User: What kind of surface does this binder cover on its target, glycine cleavage system protein H from Eubacteriales?

Target: MKVKRGLFYTASHEWVDFMPDGTARVGISDFVPQKRGKISFLNLCDEGEYYQSGEVIGDAEAFKGVWDISAPVSGTVLRINDDLLDDPQSINSDPYGSWLVEFGDAERGSGLMTAQEYCKYLGKEAEMI

Starting binder: SRLRAIQAAFNRHLRRSQIASLALVEEVTAEAGLPEEEKPIKKVVRKAFRKTKKAVDKLIRRLARQ

Expert: It covers several strands, nearby loops and a short helical stretch. Binder helix 1 lies over a hydrophobic patch formed by target F41 and V66, flanked by N43 and E61. Helix 2 faces acidic ground, including target D46, E49 and D86. All structures and binding effects described here are computed predictions, not measurements. Each variant is compared with the template, the best design so far.

User: What does K39→Y do in binder helix 2?

Expert: It is expected to reduce affinity. K39 forms a salt bridge with target D86, which neutral tyrosine cannot replace. That loss may be the cause, although the variant has no reliable pose to inspect. The template stays.

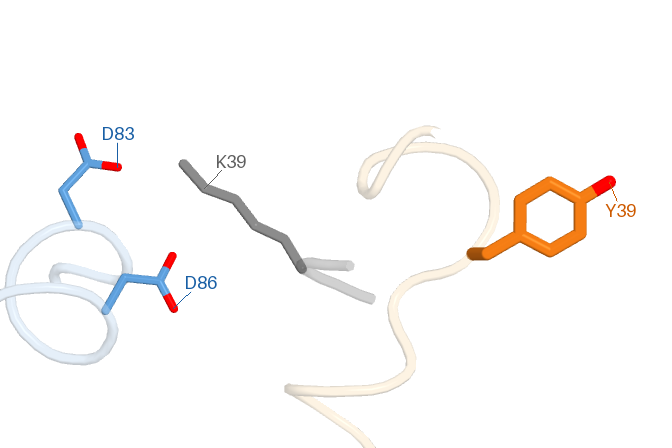
Binder K39→Y on the template's pose near target D83 and D86, with the old side chain gray, the new one orange and target residues blue. Throughout, dashed lines are the polar contacts of just the one model drawn; the description keeps to bonds found in a majority of the models.

User: And K42→E, one turn along?

Expert: This variant scores far below the template. Binder K42 also pairs with target D86, and glutamate would turn that attraction into repulsion. This is an inference, since the binder can no longer be placed with confidence.

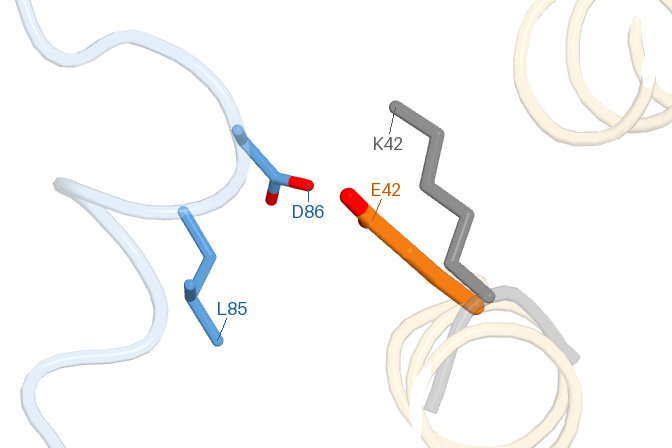
K42→E laid onto the template's pose, beside target L85 and D86.

User: How about Q18→L/L22→Y in helix 1?

Expert: The pair is predicted to destabilize the complex greatly. Both original residues rest against target F41, and Q18 also hydrogen bonds to target N43. Leucine cannot make that bond, and tyrosine adds bulk, but with an uncertain pose neither can be singled out.

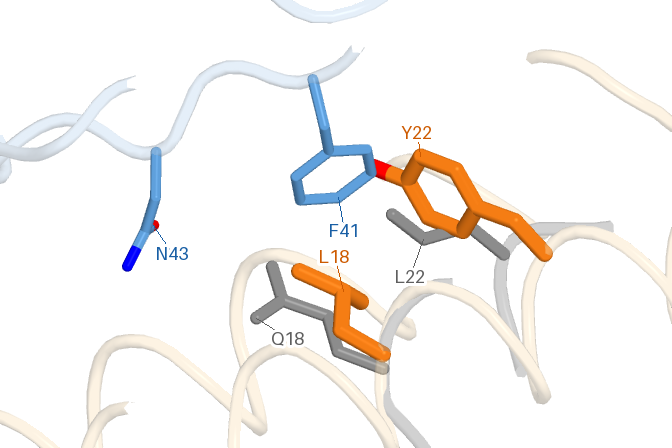
Q18→L/L22→Y with target F41 and N43.

User: What happens with R15→K/R46→L, one mutation in each helix?

Expert: Predicted affinity falls sharply, and no dependable pose emerges. In the template, binder R15 lies against target F41, E61 and V66. Binder R46 touches target L85, hydrogen bonds to its backbone and pairs with D86. Leucine can provide neither polar interaction, a plausible cost, though the lysine may contribute too.

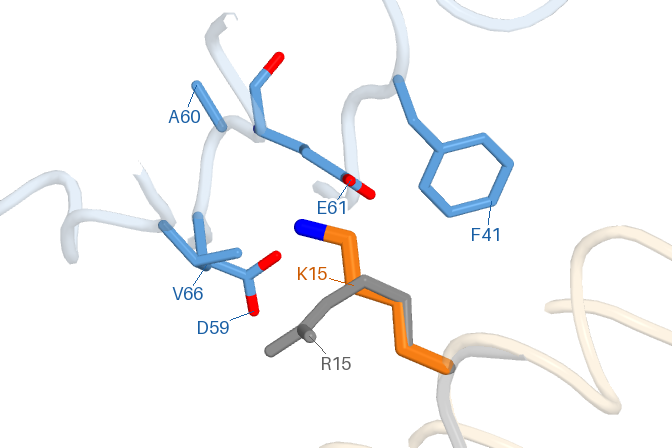
R15→K on the template's pose, among target F41, D59, A60, E61 and V66.

User: What about E37→L/T52→I?

Expert: It scores level with the template, which is kept. Neither helix 2 position makes lasting contact with the target before or after, so the added hydrophobic surface apparently finds nothing to bind.

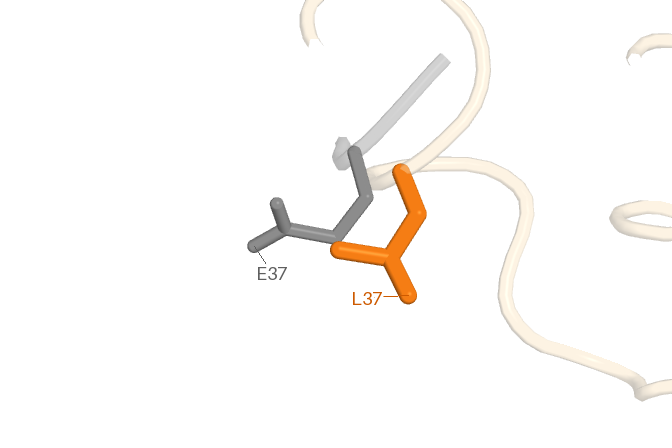
E37→L, with no target residue close enough to draw.

User: How does R46→K/K53→R fare?

Expert: It is expected to reduce affinity substantially, leaving the pose unresolved. Binder K53 only grazes target D59, whereas R46 engages L85 and D86. Both mutations preserve charge, so side-chain shape or the broader hydrogen bonding of arginine at 46 may matter, but the two are not separated.

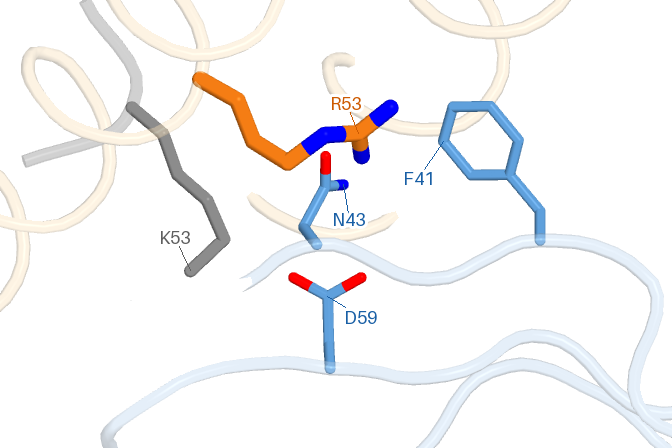
K53→R near target F41, N43 and D59.

User: And L22→V?

Expert: The score is essentially unchanged, so L22 stays. The shorter valine loses steady contact with target F41. Elsewhere, binder R50 gains a hydrogen bond to the target L44 backbone and binder K53 pairs with D59, while the salt bridges from binder R16 to E61 and R50 to E49 disappear. Packing at 22 seems dispensable.

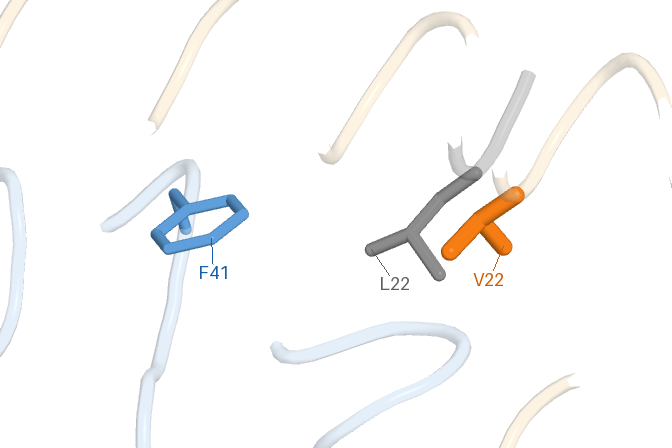
L22→V beside target F41.

User: What does R46→E do?

Expert: It is predicted to destabilize the complex. Glutamate cannot donate arginine's hydrogen bond to the target L85 backbone, and it would bring negative charge toward D86. The pose is uncertain, but this single mutation shows that position 46 matters in its own right.

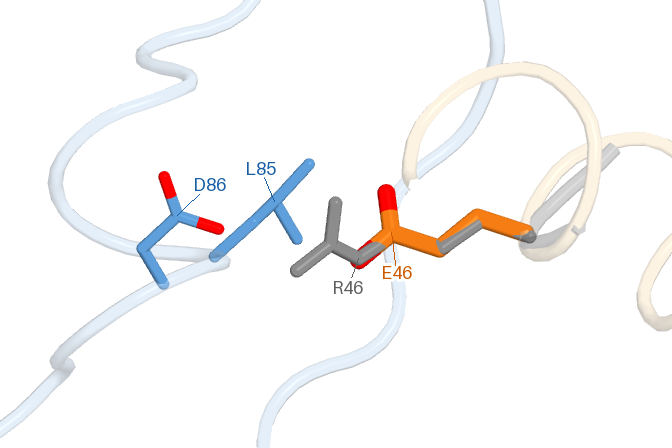
R46→E laid onto the template's pose, by target L85 and D86.

User: What is the prediction for R15→V?

Expert: It is expected to enhance affinity greatly, and this variant becomes the template. Valine keeps arginine's packing against target F41, E61 and V66, suggesting that a compact hydrophobic group suits this patch better than a long charged one. Binder N11 now reaches V66, and binder R12 pairs with E61. The gain comes even though binder K42 loses its salt bridge to D86 and R46 lets go of L85.

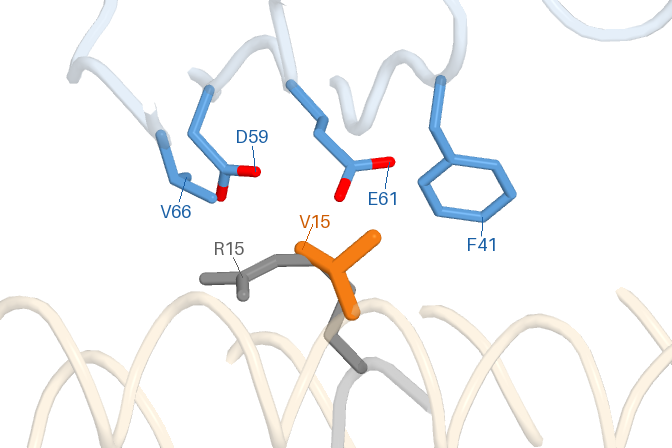
R15→V among target F41, D59, E61 and V66.

User: On that template, what about V28→L?

Expert: It scores about the same and is not carried forward. This helix 1 position has no persistent target contact with either side chain. Binder R46 recovers its hydrogen bond to the target L85 backbone, without evident benefit.

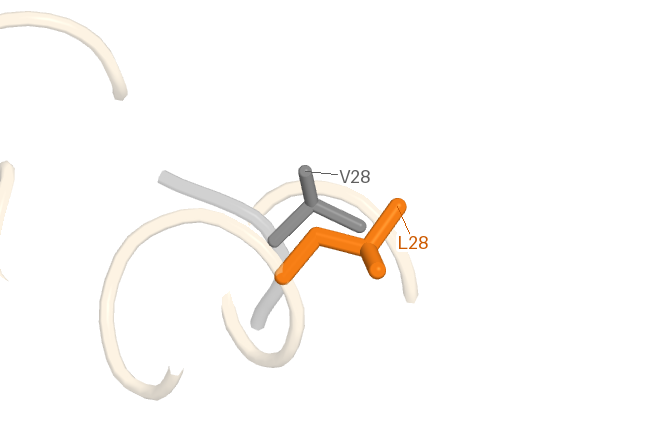
V28→L, with no target residue within drawing range.

User: And Q18→H?

Expert: This one is predicted to destabilize the complex severely. Glutamine lies on target F41 while hydrogen bonding to N43. Histidine instead bonds to target E61, and the binder adopts a different pose. The glutamine amide may be what holds helix 1 in register.

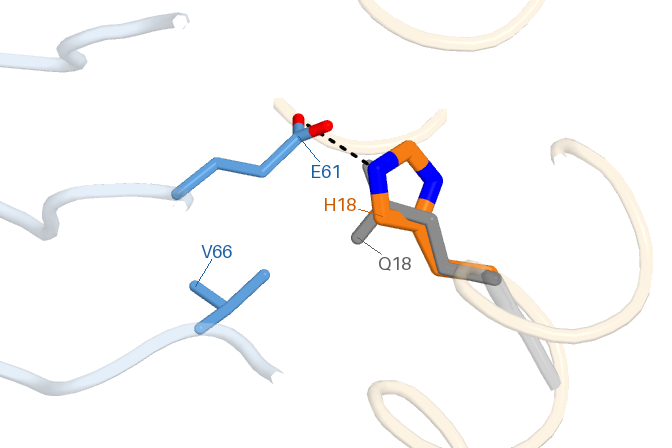
Q18→H with target E61 and V66, the old binder laid onto the new pose.

User: How does I19→L/R50→F compare?

Expert: It scores below the template. Leucine at 19 touches target F41, as isoleucine does. Phenylalanine at 50 nestles against target L44, C45, I57 and G58, but gives up arginine's salt bridges to D46 and E49 and its hydrogen bond to the L44 backbone. Binder R12 also loses contacts around E61, while R46 gains some with L85 and D86. The new packing probably fails to repay the polar losses, though neither mutation is tested alone.

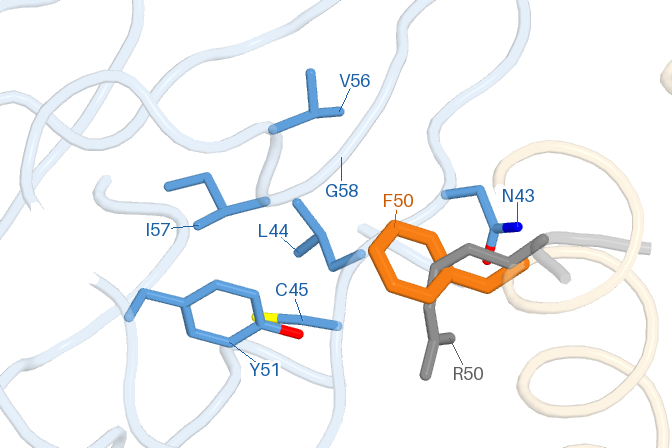
R50→F among target N43, L44, C45, Y51, V56, I57 and G58.

User: What about N11→H/I19→K?

Expert: Together they are expected to enhance affinity, and both enter the template. Histidine keeps the contact with target V66. Lysine still lies against target F41 and adds a salt bridge to E61, which binder R12 releases, while binder R46 regains the L85 backbone. A hydrocarbon stem with a charged tip seems suited to an aromatic ring beside an acid, but the credit belongs to the pair.

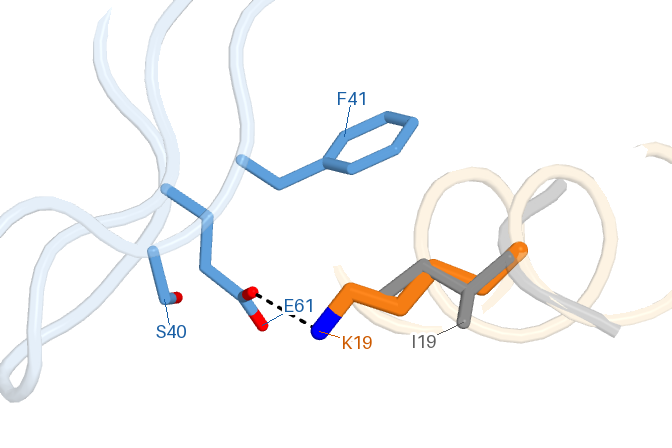
I19→K with target S40, F41 and E61.

User: What does H11→F/R46→K do from there?

Expert: It scores far below the template, with no trustworthy pose. Binder H11 sits against target V66, and R46 now hydrogen bonds to target N43 and the backbones of L42 and L85. Lysine would struggle to span those partners, which fits the other losses involving position 46, although phenylalanine could share the blame.

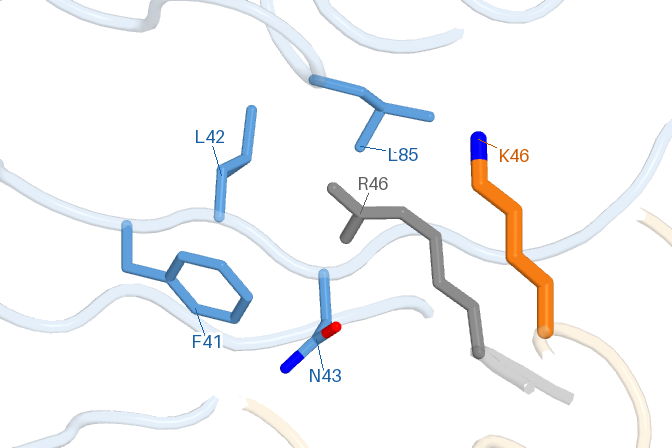
R46→K on the template's pose, near target F41, L42, N43 and L85.

User: And Q18→R?

Expert: A large drop in affinity is predicted. Arginine still touches target F41, but trades the hydrogen bond to N43 for a salt bridge to E61, and the pose changes. As with histidine, reaching E61 from here appears to be a poor substitute for holding N43.

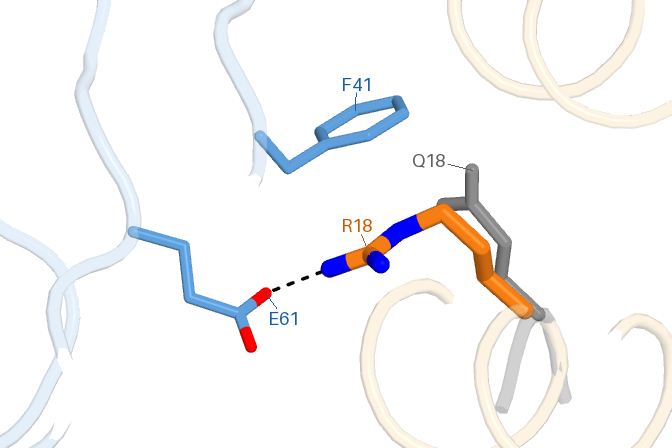
Q18→R with target F41 and E61, the old binder laid onto the new pose.

User: How about L22→F?

Expert: Predicted stability is about unchanged, so leucine remains. Phenylalanine also rests on target F41, and binder R50 picks up a hydrogen bond to target Y51. With valine tolerated too, position 22 looks permissive, which points toward Q18→L as the likelier problem in Q18→L/L22→Y.

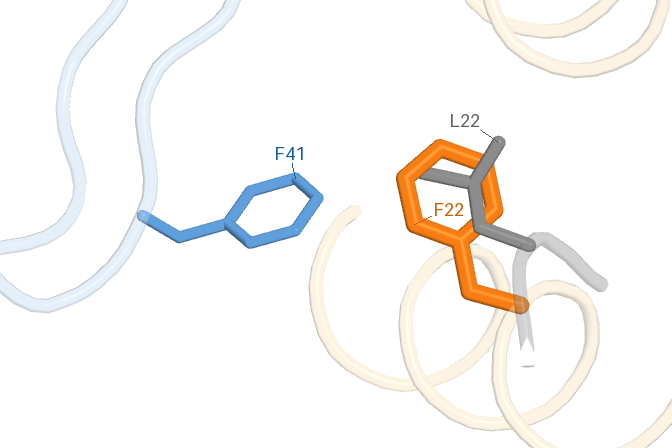
L22→F beside target F41.

User: What happens with R12→S/K39→E?

Expert: The pair is expected to reduce affinity sharply, and the pose becomes unreliable. In this template, binder R12 only brushes target V66, and K39 is marginally in contact with D86, so direct contacts do not explain the size of the effect. Removing positive charge and adding an acid may weaken attraction to this acidic surface.

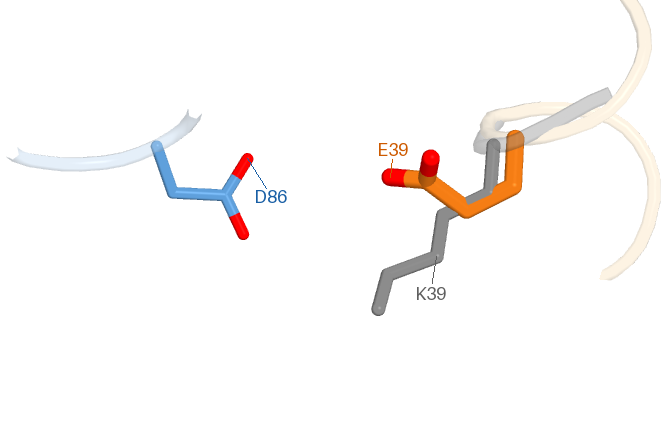
K39→E laid onto the template's pose, near target D86.

User: Which design comes out best, and what does this target want from a binder?

Expert: The best carries N11→H/R15→V/I19→K. It scores far above the start and has a confidently predicted interface.

Final binder: SRLRAIQAAFHRHLVRSQKASLALVEEVTAEAGLPEEEKPIKKVVRKAFRKTKKAVDKLIRRLARQ

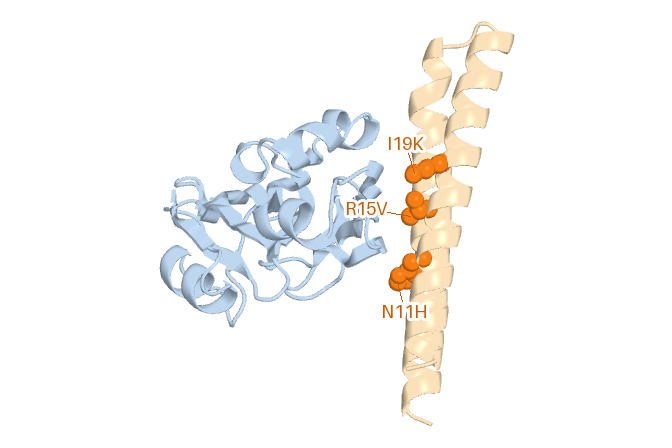
The whole final complex, with the target pale blue, the binder pale orange and side chains that differ from the start as orange spheres.

In helix 1, the predictions favor a compact hydrophobic residue at binder position 15, against target F41 and V66, and glutamine at 18, linking F41 and N43. They also favor H11 on V66 together with K19 between F41 and E61. Position 22 accepts small or large hydrophobic side chains.

In helix 2, they favor arginine at 46 for its hydrogen bonds to target N43 and the L42 and L85 backbones. Arginine at 50 is probably preferred too, reaching the L44 backbone and the acids D46 and E49. Binder K53 pairs with target D68, while binder D57 lies near that same acid, a possible repulsion left untested.

The predictions argue against replacing Q18 or R46, placing acids opposite target D86, or stripping positive charge from the binding face. Extra hydrophobicity away from the interface brings no predicted gain.